# Mutating an antibody against glycine cleavage system H protein

The only histidine in this bacterial glycine cleavage system H protein lay on a strand, where a phenylalanine from the antibody Fv rested against it. The structures and binding outcomes described here were all computed, with no affinity measurements behind them.

Target sequence: MSETKYLETHEWYIVDGESFTVGISDFAQGELGDIVYVTLPEIGQEFSKGDAIVEVEATKTVADAYAPMDCVITEVNSNLETAPELINNDPVGDGWMVKAEIKEMDDSGMTYQQYESFIS

Starting antibody: VH: QVQLVQSGAEVKKPGASVKVSCKGSGYTFKKHFMHWVRQAPGQRLEWIGEINPKKGDTKYNQKFKGRVTLTVDISASTAYMELSSLRSEDTAVYYCARASLFNIDALDIWGQGTLVTVSS VL: DVVMTQSPLSLPVTPGEPASISCRSSQSPPGYNRKPKVNWYLQKPGQSPQLLIYGTSNRASGVPDRFSGSGSGTDFTLKISRVEAEDVGVYYCMQRSDDTFTFGQGTKVEIK

Predicted complex (target, then binder):
Amino acid sequence: MSETKYLETHEWYIVDGESFTVGISDFAQGELGDIVYVTLPEIGQEFSKGDAIVEVEATKTVADAYAPMDCVITEVNSNLETAPELINNDPVGDGWMVKAEIKEMDDSGMTYQQYESFIS
Amino acid sequence: QVQLVQSGAEVKKPGASVKVSCKGSGYTFKKHFMHWVRQAPGQRLEWIGEINPKKGDTKYNQKFKGRVTLTVDISASTAYMELSSLRSEDTAVYYCARASLFNIDALDIWGQGTLVTVSS
Amino acid sequence: DVVMTQSPLSLPVTPGEPASISCRSSQSPPGYNRKPKVNWYLQKPGQSPQLLIYGTSNRASGVPDRFSGSGSGTDFTLKISRVEAEDVGVYYCMQRSDDTFTFGQGTKVEIK
């Protein structure tokens, strides 16, 4: 299991072999407030790095979560359809959003320490 | 209150350069990409480029590449746009505009604009 | 290069009546997901542009609910359900494609 990486758009992701899991950071969920709805992609859908893959609706704003690299969606967290607050309560754990097969690896994400400095 | 305050109007001769400043206040400057957009008299808005304040990375509209330089001074919460080899068609109002934190394509706060007049 | 085309370019309206502005992109950018999005800005007379709609259909903070956005693919629409005098100005659609931001020509809304 590789180290958790972060994007400047506030996603976390973890690469495991030729796949990754992605969600939004603890900082992002705190800034968004209570999350009331999540629009997940379809399994098999292809995305390029930087594409919006998930839409997160909080009470006052709608935010996009972006793809860390070129990918194909393999799994979505269907628990978020009935319990979107999992993102607030456990953003890096049970609040994961999608898993995807890597089409082109990108290793430019921030480490936790770099991200912590970025958001401070 | 979040605001962007730009430097004052400039009058330049063809061939000169101009440097416009944009000071941000009321938010964490390094967390938001900064964009520059211009509007010639009676014309549409035209994107010039963007800068990531933390990394200094830039992307430019190809029309201006080679003549425009975007920079930031994070300690002063100020972005700069320098346009060189000025021509009369560069006469325009130049705006800085901040990208939204979670919707990076959305320019949610704009400066008041800086008129740059290029005349012989 | 993507071209954003707005229609109409001039839109005189009577207060209280609806208004509709069209925006069309010349192509769907490669590598974008299947749900391309546009943002809408209003530039009131003598003012800087202000964000009105983001992500095709989401109102920016403080924007009245009489404004709505819709669309998909290459065709997008901004609607004002009941135009008010304060809504006059030039409306611009904008789309990011291949890291380039492209604005439409603008639609001037004015009271007739």

Residues are numbered sequentially along each chain. Antibody residues are marked heavy or light, and all others belong to the target.

At the start, heavy F102 in CDR-H3 nestled among target H10, A28, E31, L32 and A63, sharing a backbone hydrogen bond with D64. CDR-H1 met the target's last helix, and CDR-H2 reached E8. Light K37 formed salt bridges with target E55 and D64.

## Heavy F102L + light Y32S

The first candidate, heavy F102L + light Y32S, weakened the modelled interaction. Heavy F102 had filled the pocket beside target H10, whereas light Y32 in CDR-L1 had no lasting partner. The smaller leucine may have filled that pocket poorly, but the candidate could not be placed reliably, and the pair alone did not separate the two effects.

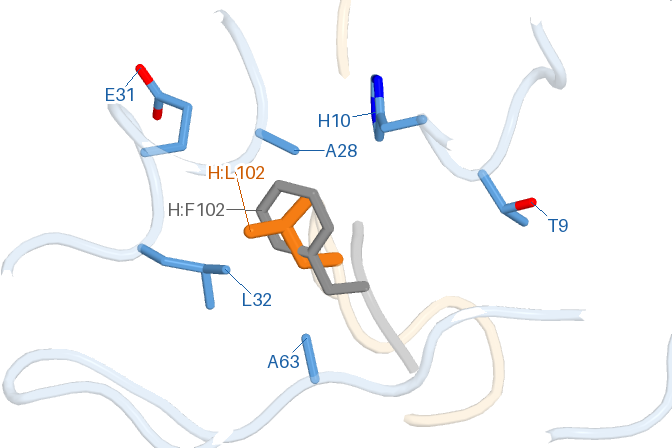
Heavy F102L, with the old side chain gray, the new one orange, and target residues including H10, L32 and A63 blue. Here and below, any dashes link polar atoms that lie close in one sampled model; a bond that most other predictions lack is treated as absent in the text.

## Heavy N103D + light N33D

Predicted binding also fell with heavy N103D + light N33D. Heavy N103 had only brushed target V62, A63, D64 and Y66, and light N33 had grazed Q45. Adding negative charges near an acidic surface may have been unfavorable, though no dependable pose emerged to show it. The starting design stayed.

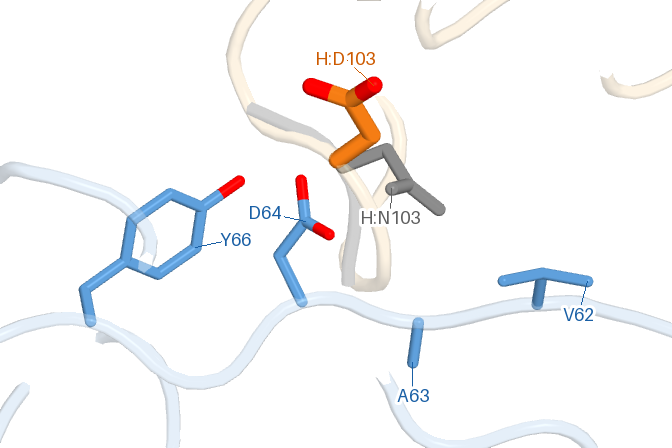
Heavy N103D, laid onto the earlier design's pose, beside target V62, A63, D64 and Y66.

## Heavy K54F

With heavy K54F, the modelled interaction became far stronger. The CDR-H2 lysine had leaned on target F118, while the phenylalanine reached both F118 and M110. An aromatic ring probably suited this nonpolar patch better than a flexible, charged side chain. New hydrogen bonds to the target backbone also appeared, from heavy K30 to F118, heavy K55 to S108 and light R96 to G50. This candidate became the best design so far.

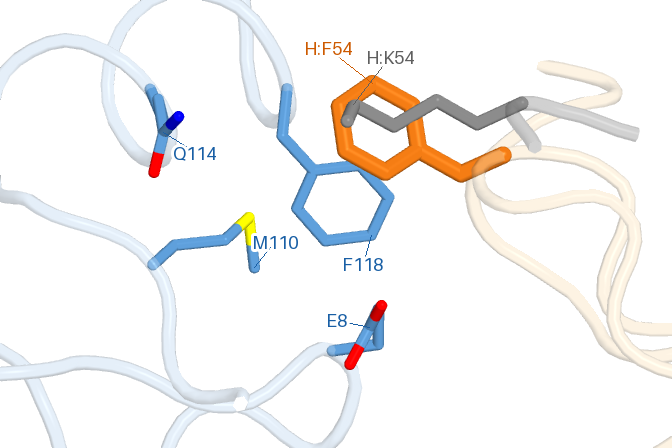
Heavy K54F with target E8, M110, Q114 and F118.

## Heavy K31Y

Heavy K31Y left predicted binding about the same and was not kept. In CDR-H1, tyrosine did what lysine had done, lying against target F27, F118 and I119 and hydrogen bonding to the I119 backbone. Elsewhere, heavy N52 lost its bond to E8 and light Y32 its contact with E46, at no evident net cost.

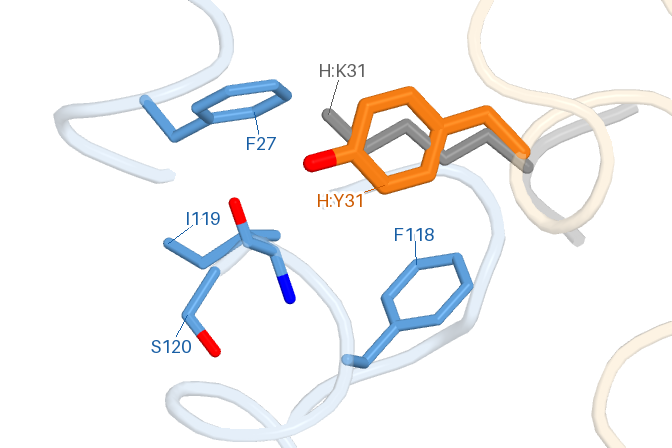
Heavy K31Y beside target F27, F118, I119 and S120.

## Heavy I104E + heavy D105E

The modelled interaction was far weaker with heavy I104E + heavy D105E. In CDR-H3, heavy I104 had rested on target Y66 and bonded to it through its own backbone, while heavy D105 had scarcely reached that ring. Exchanging a hydrophobic contact for a charge near target D64 was a plausible cause. However, neither mutation was tried alone, and the rejected candidate's pose was uncertain.

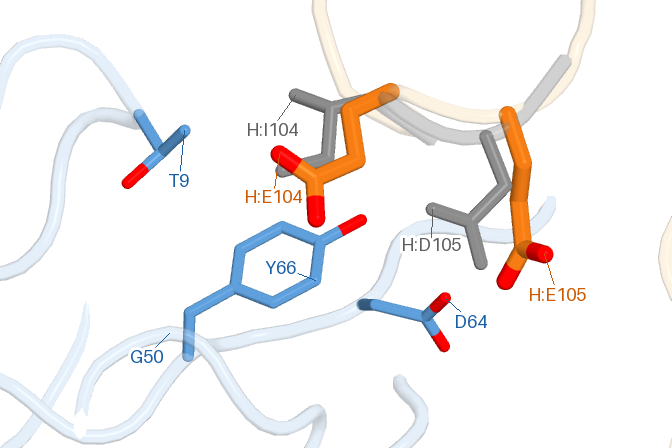
Heavy I104E + heavy D105E with target T9, G50, D64 and Y66.

## Light Y54R

Light Y54R reduced the predicted strength of binding and was dropped. This framework tyrosine had hydrogen bonded to target T61 and the V62 backbone while lying against V62. Arginine kept only the V62 contacts.

Elsewhere, light K37 lost its salt bridge to E55 and light R34 its packing against D51. Heavy N103 switched its hydrogen bond from V62 to D64, and light K35 gained contacts with E42 and Q45. The cost may have come from this wider rearrangement.

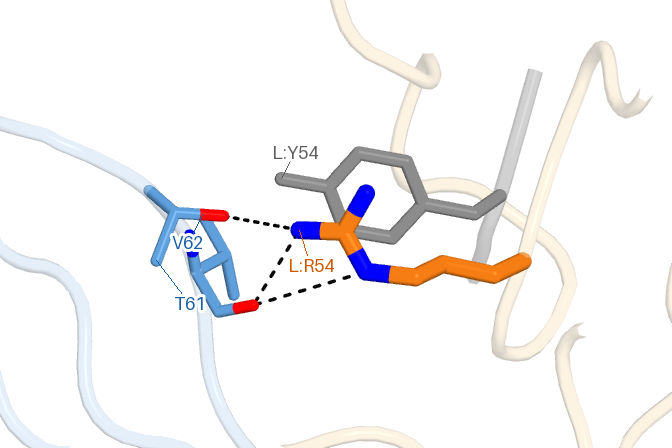
Light Y54R next to target T61 and V62.

## Light Y32S

On its own, light Y32S made no appreciable difference to the modelled interaction. In the best design so far, the tyrosine touched target E46. Serine held no stable contact, suggesting that this packing contributed little, and it was not carried forward.

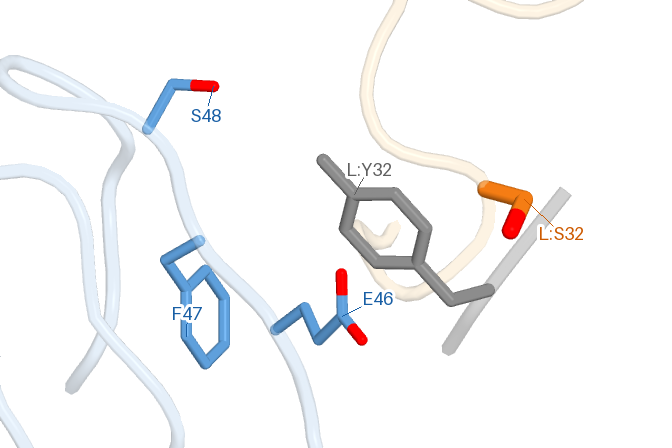
Light Y32S near target E46, F47 and S48.

## Heavy N103M

Heavy N103M weakened the modelled interaction sharply. In the best design so far, the asparagine hydrogen bonded to the backbone of target V62. Methionine is longer and lacks the amide, so crowding or lost bonding may have mattered, although the discarded candidate gave no trustworthy structure.

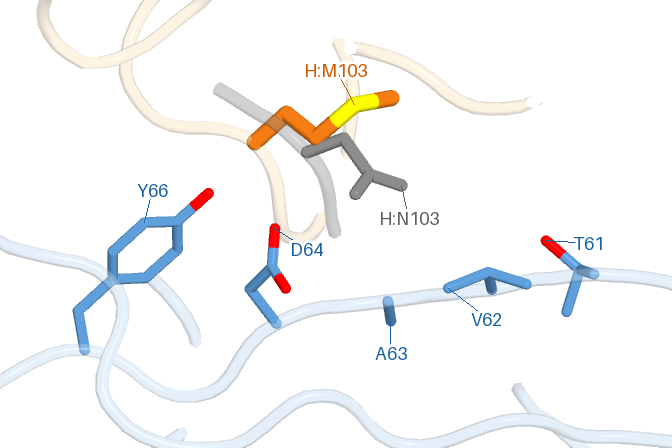
Heavy N103M among target T61, V62, A63, D64 and Y66.

## Heavy F54Y + heavy F102L

Combining heavy F54Y + heavy F102L made predicted binding much weaker. The antibody shifted, with heavy Y54 meeting target T82 instead of M110 and F118, and heavy L102 lying against E42, away from the H10 pocket. Hydrogen bonds from heavy N52 to E8 and heavy N103 to V62 disappeared. Either mutation could have been responsible on this evidence, and neither was kept.

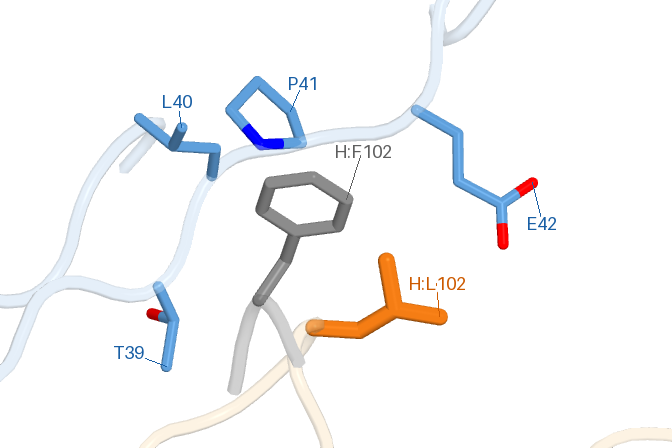
Heavy F102L, with the old antibody laid onto the new pose, near target T39, L40, P41 and E42.

## Heavy F54Y

The modelled interaction held steady with heavy F54Y alone. Tyrosine covered target M110 and F118 just as phenylalanine had, so the patch appeared to accept either ring. This pointed to heavy F102L as the likely source of the preceding loss. The best design so far retained heavy F54.

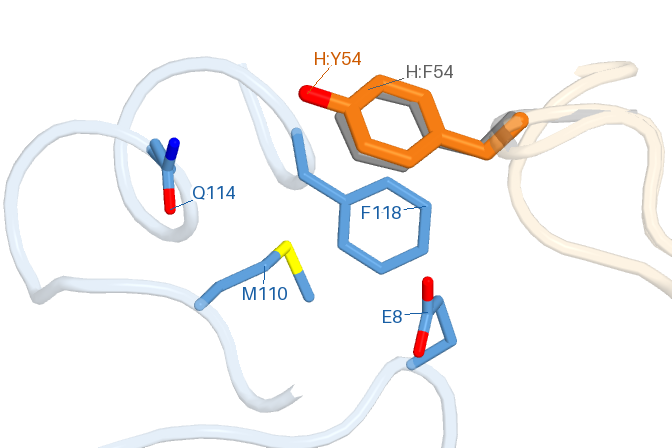
Heavy F54Y with target E8, M110, Q114 and F118.

## Heavy K31R + light R34G

Heavy K31R + light R34G produced little change in predicted binding and was set aside. Arginine preserved the lysine's contacts with target F27, F118 and I119. Glycine in CDR-L1 gave up packing against F47 and D51 and a salt bridge to D51, merely skimming Q45, while light N33 lost its packing against Q45. Those contacts seemed dispensable, unless the two mutations offset each other.

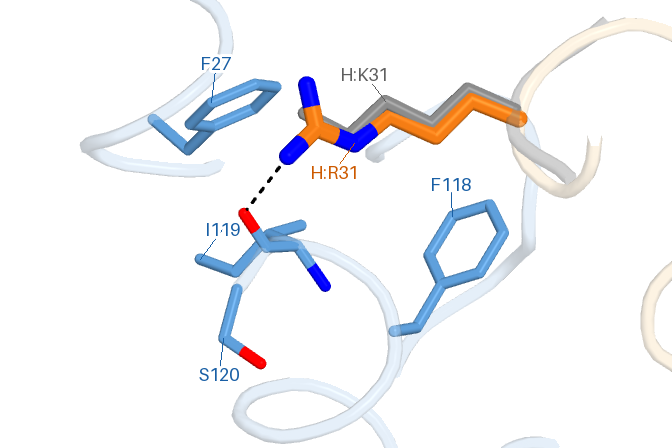
Heavy K31R beside target F27, F118, I119 and S120.

## Heavy N103W

A far weaker modelled interaction followed heavy N103W, and the asparagine stayed. Its bond to the target V62 backbone had been made by a compact amide, now replaced by a bulky ring, and no reliable pose resulted. Together with the methionine result, this suggested a tight, polar spot along the target strand.

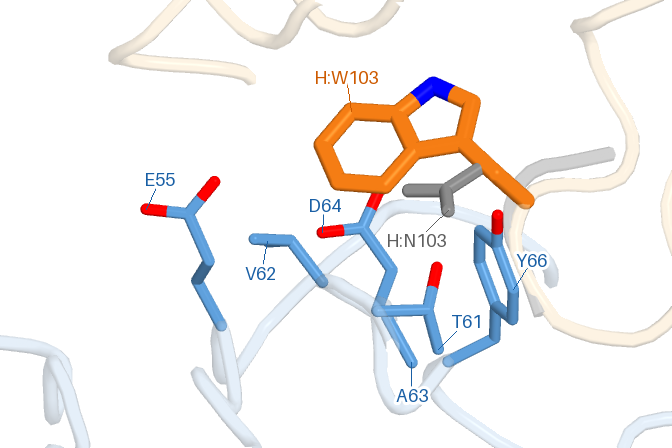
Heavy N103W with target residues including E55, V62, D64 and Y66.

## Light Y54F

Predicted binding was essentially unchanged by light Y54F, which was not adopted. Without the hydroxyl, the ring lost its hydrogen bonds to target T61 and V62 and only grazed them. Light Y32 also left E46. The bonds thus appeared unnecessary, and the earlier arginine had probably suffered from its charge or shape more than from losing T61.

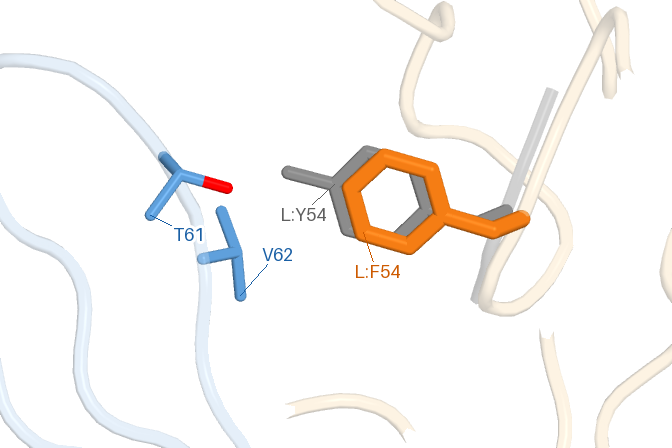
Light Y54F next to target T61 and V62.

## Heavy N52R

Heavy N52R strengthened the modelled interaction and gave a new best design so far. The CDR-H2 asparagine had hydrogen bonded to target E8, yet arginine hardly touched it. Heavy F33 gained packing against T9, but heavy D57 came close to the like-charged E8, heavy K55 lost a salt bridge to E8, and heavy K30 lost its bond to the F118 backbone. Positive charge may have suited the acidic target, but the contacts did not explain the gain.

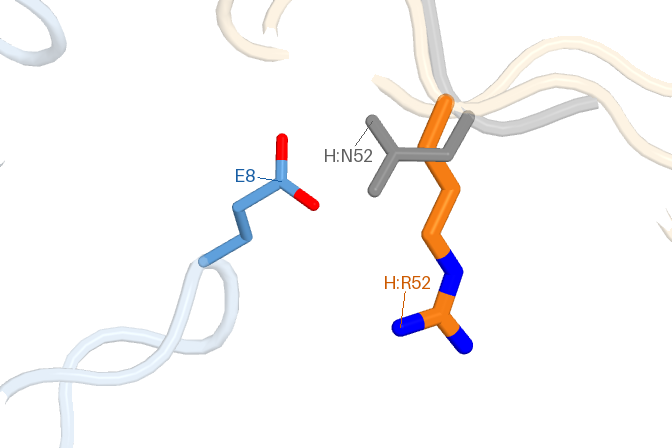
Heavy N52R near target E8.

## Light Y32S with heavy R52 in place

Tried in the new background, light Y32S again left the modelled interaction level. Neither tyrosine nor serine had a persistent target contact here, so there seemed little to gain or lose. Tyrosine remained.

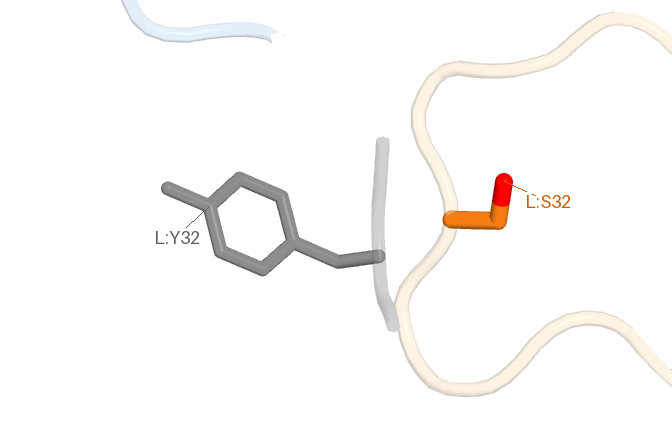
Light Y32S, with no target residue close enough to be drawn.

## Light N58G

Light N58G had no clear effect on predicted binding. The CDR-L2 asparagine had rested against target V62, and glycine offered no replacement contact. That packing appeared to be minor, and the mutation was not retained.

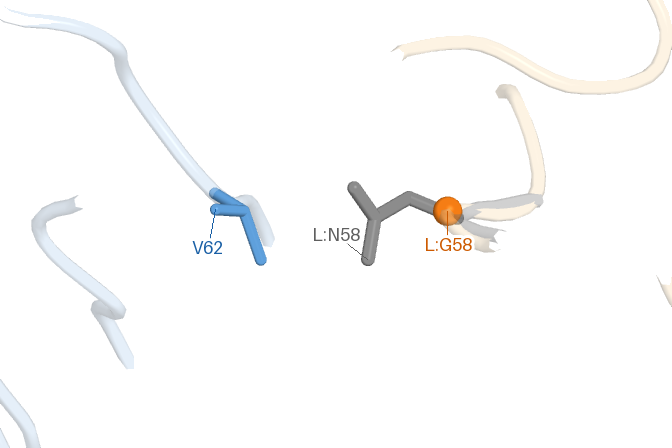
Light N58G near target V62.

## Heavy K31R + heavy K55S

The modelled interaction grew stronger with heavy K31R + heavy K55S, and both mutations were kept. Heavy R31 retained the lysine's contacts with target F27 and I119, adding packing against F118 and a hydrogen bond to the S120 backbone. Heavy K55 had touched E8 and bonded to the S108 backbone, whereas serine hydrogen bonded to E8 through both backbone and side chain. Heavy R52 also settled against E8.

The small serine may have let CDR-H2 fit more closely around that glutamate. Neither mutation was tested alone, however, so the gain belonged to the pair.

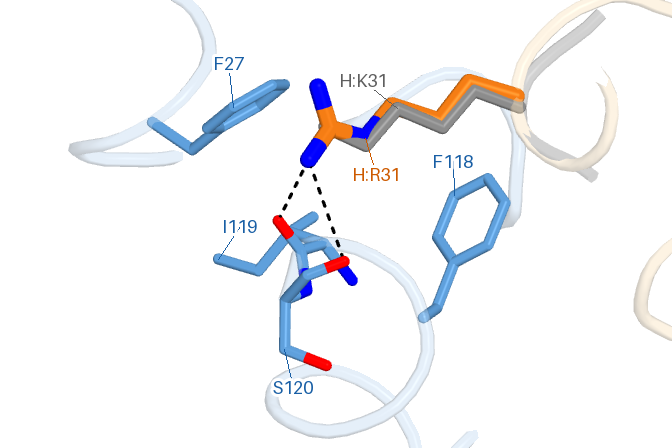
Heavy K31R with target F27, F118, I119 and S120.

## Heavy K31R + N52R + K54F + K55S together

The best design overall carried these four heavy-chain mutations and an unchanged light chain. Its modelled interaction was far stronger than that of the starting antibody, and its interface was predicted with confidence.

Final antibody: VH: QVQLVQSGAEVKKPGASVKVSCKGSGYTFKRHFMHWVRQAPGQRLEWIGEIRPFSGDTKYNQKFKGRVTLTVDISASTAYMELSSLRSEDTAVYYCARASLFNIDALDIWGQGTLVTVSS VL: DVVMTQSPLSLPVTPGEPASISCRSSQSPPGYNRKPKVNWYLQKPGQSPQLLIYGTSNRASGVPDRFSGSGSGTDFTLKISRVEAEDVGVYYCMQRSDDTFTFGQGTKVEIK

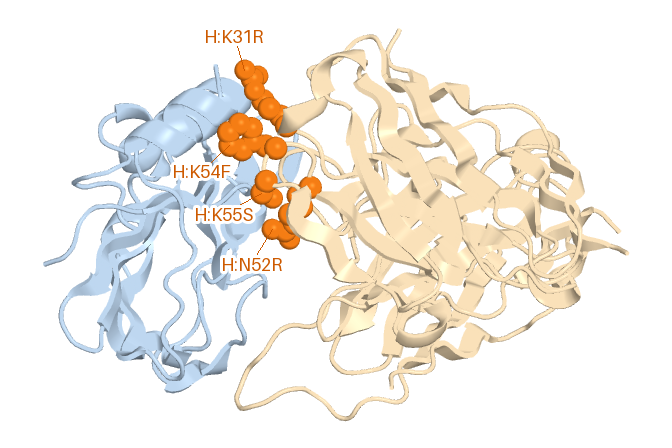
The whole final complex, with the target pale blue, the antibody pale orange and the side chains that differ from the start as orange spheres.

## What this target wanted from a binder

The predictions favored an intact CDR-H3 core: aromatic heavy F102 in the pocket beside target H10, a small neutral amide at heavy 103 by the V62 backbone, and probably hydrophobic heavy I104 against Y66. The largest predicted gain came from an aromatic ring at heavy 54 over target M110 and F118, where phenylalanine and tyrosine served about equally. Near target E8, the models preferred arginine at heavy 52. They also preferred serine at heavy 55 when paired with arginine at heavy 31, which lay along the target's last helix.

The light chain appeared more forgiving, tolerating small residues at light 32 and 58 and phenylalanine at light 54. Light K37 formed salt bridges with target E55 and D64 in the final model but was never mutated.

The predictions argued against leucine at heavy 102, large side chains at heavy 103 and arginine at light 54. They also disfavored extra negative charge in CDR-H3, although that evidence came only from paired mutations.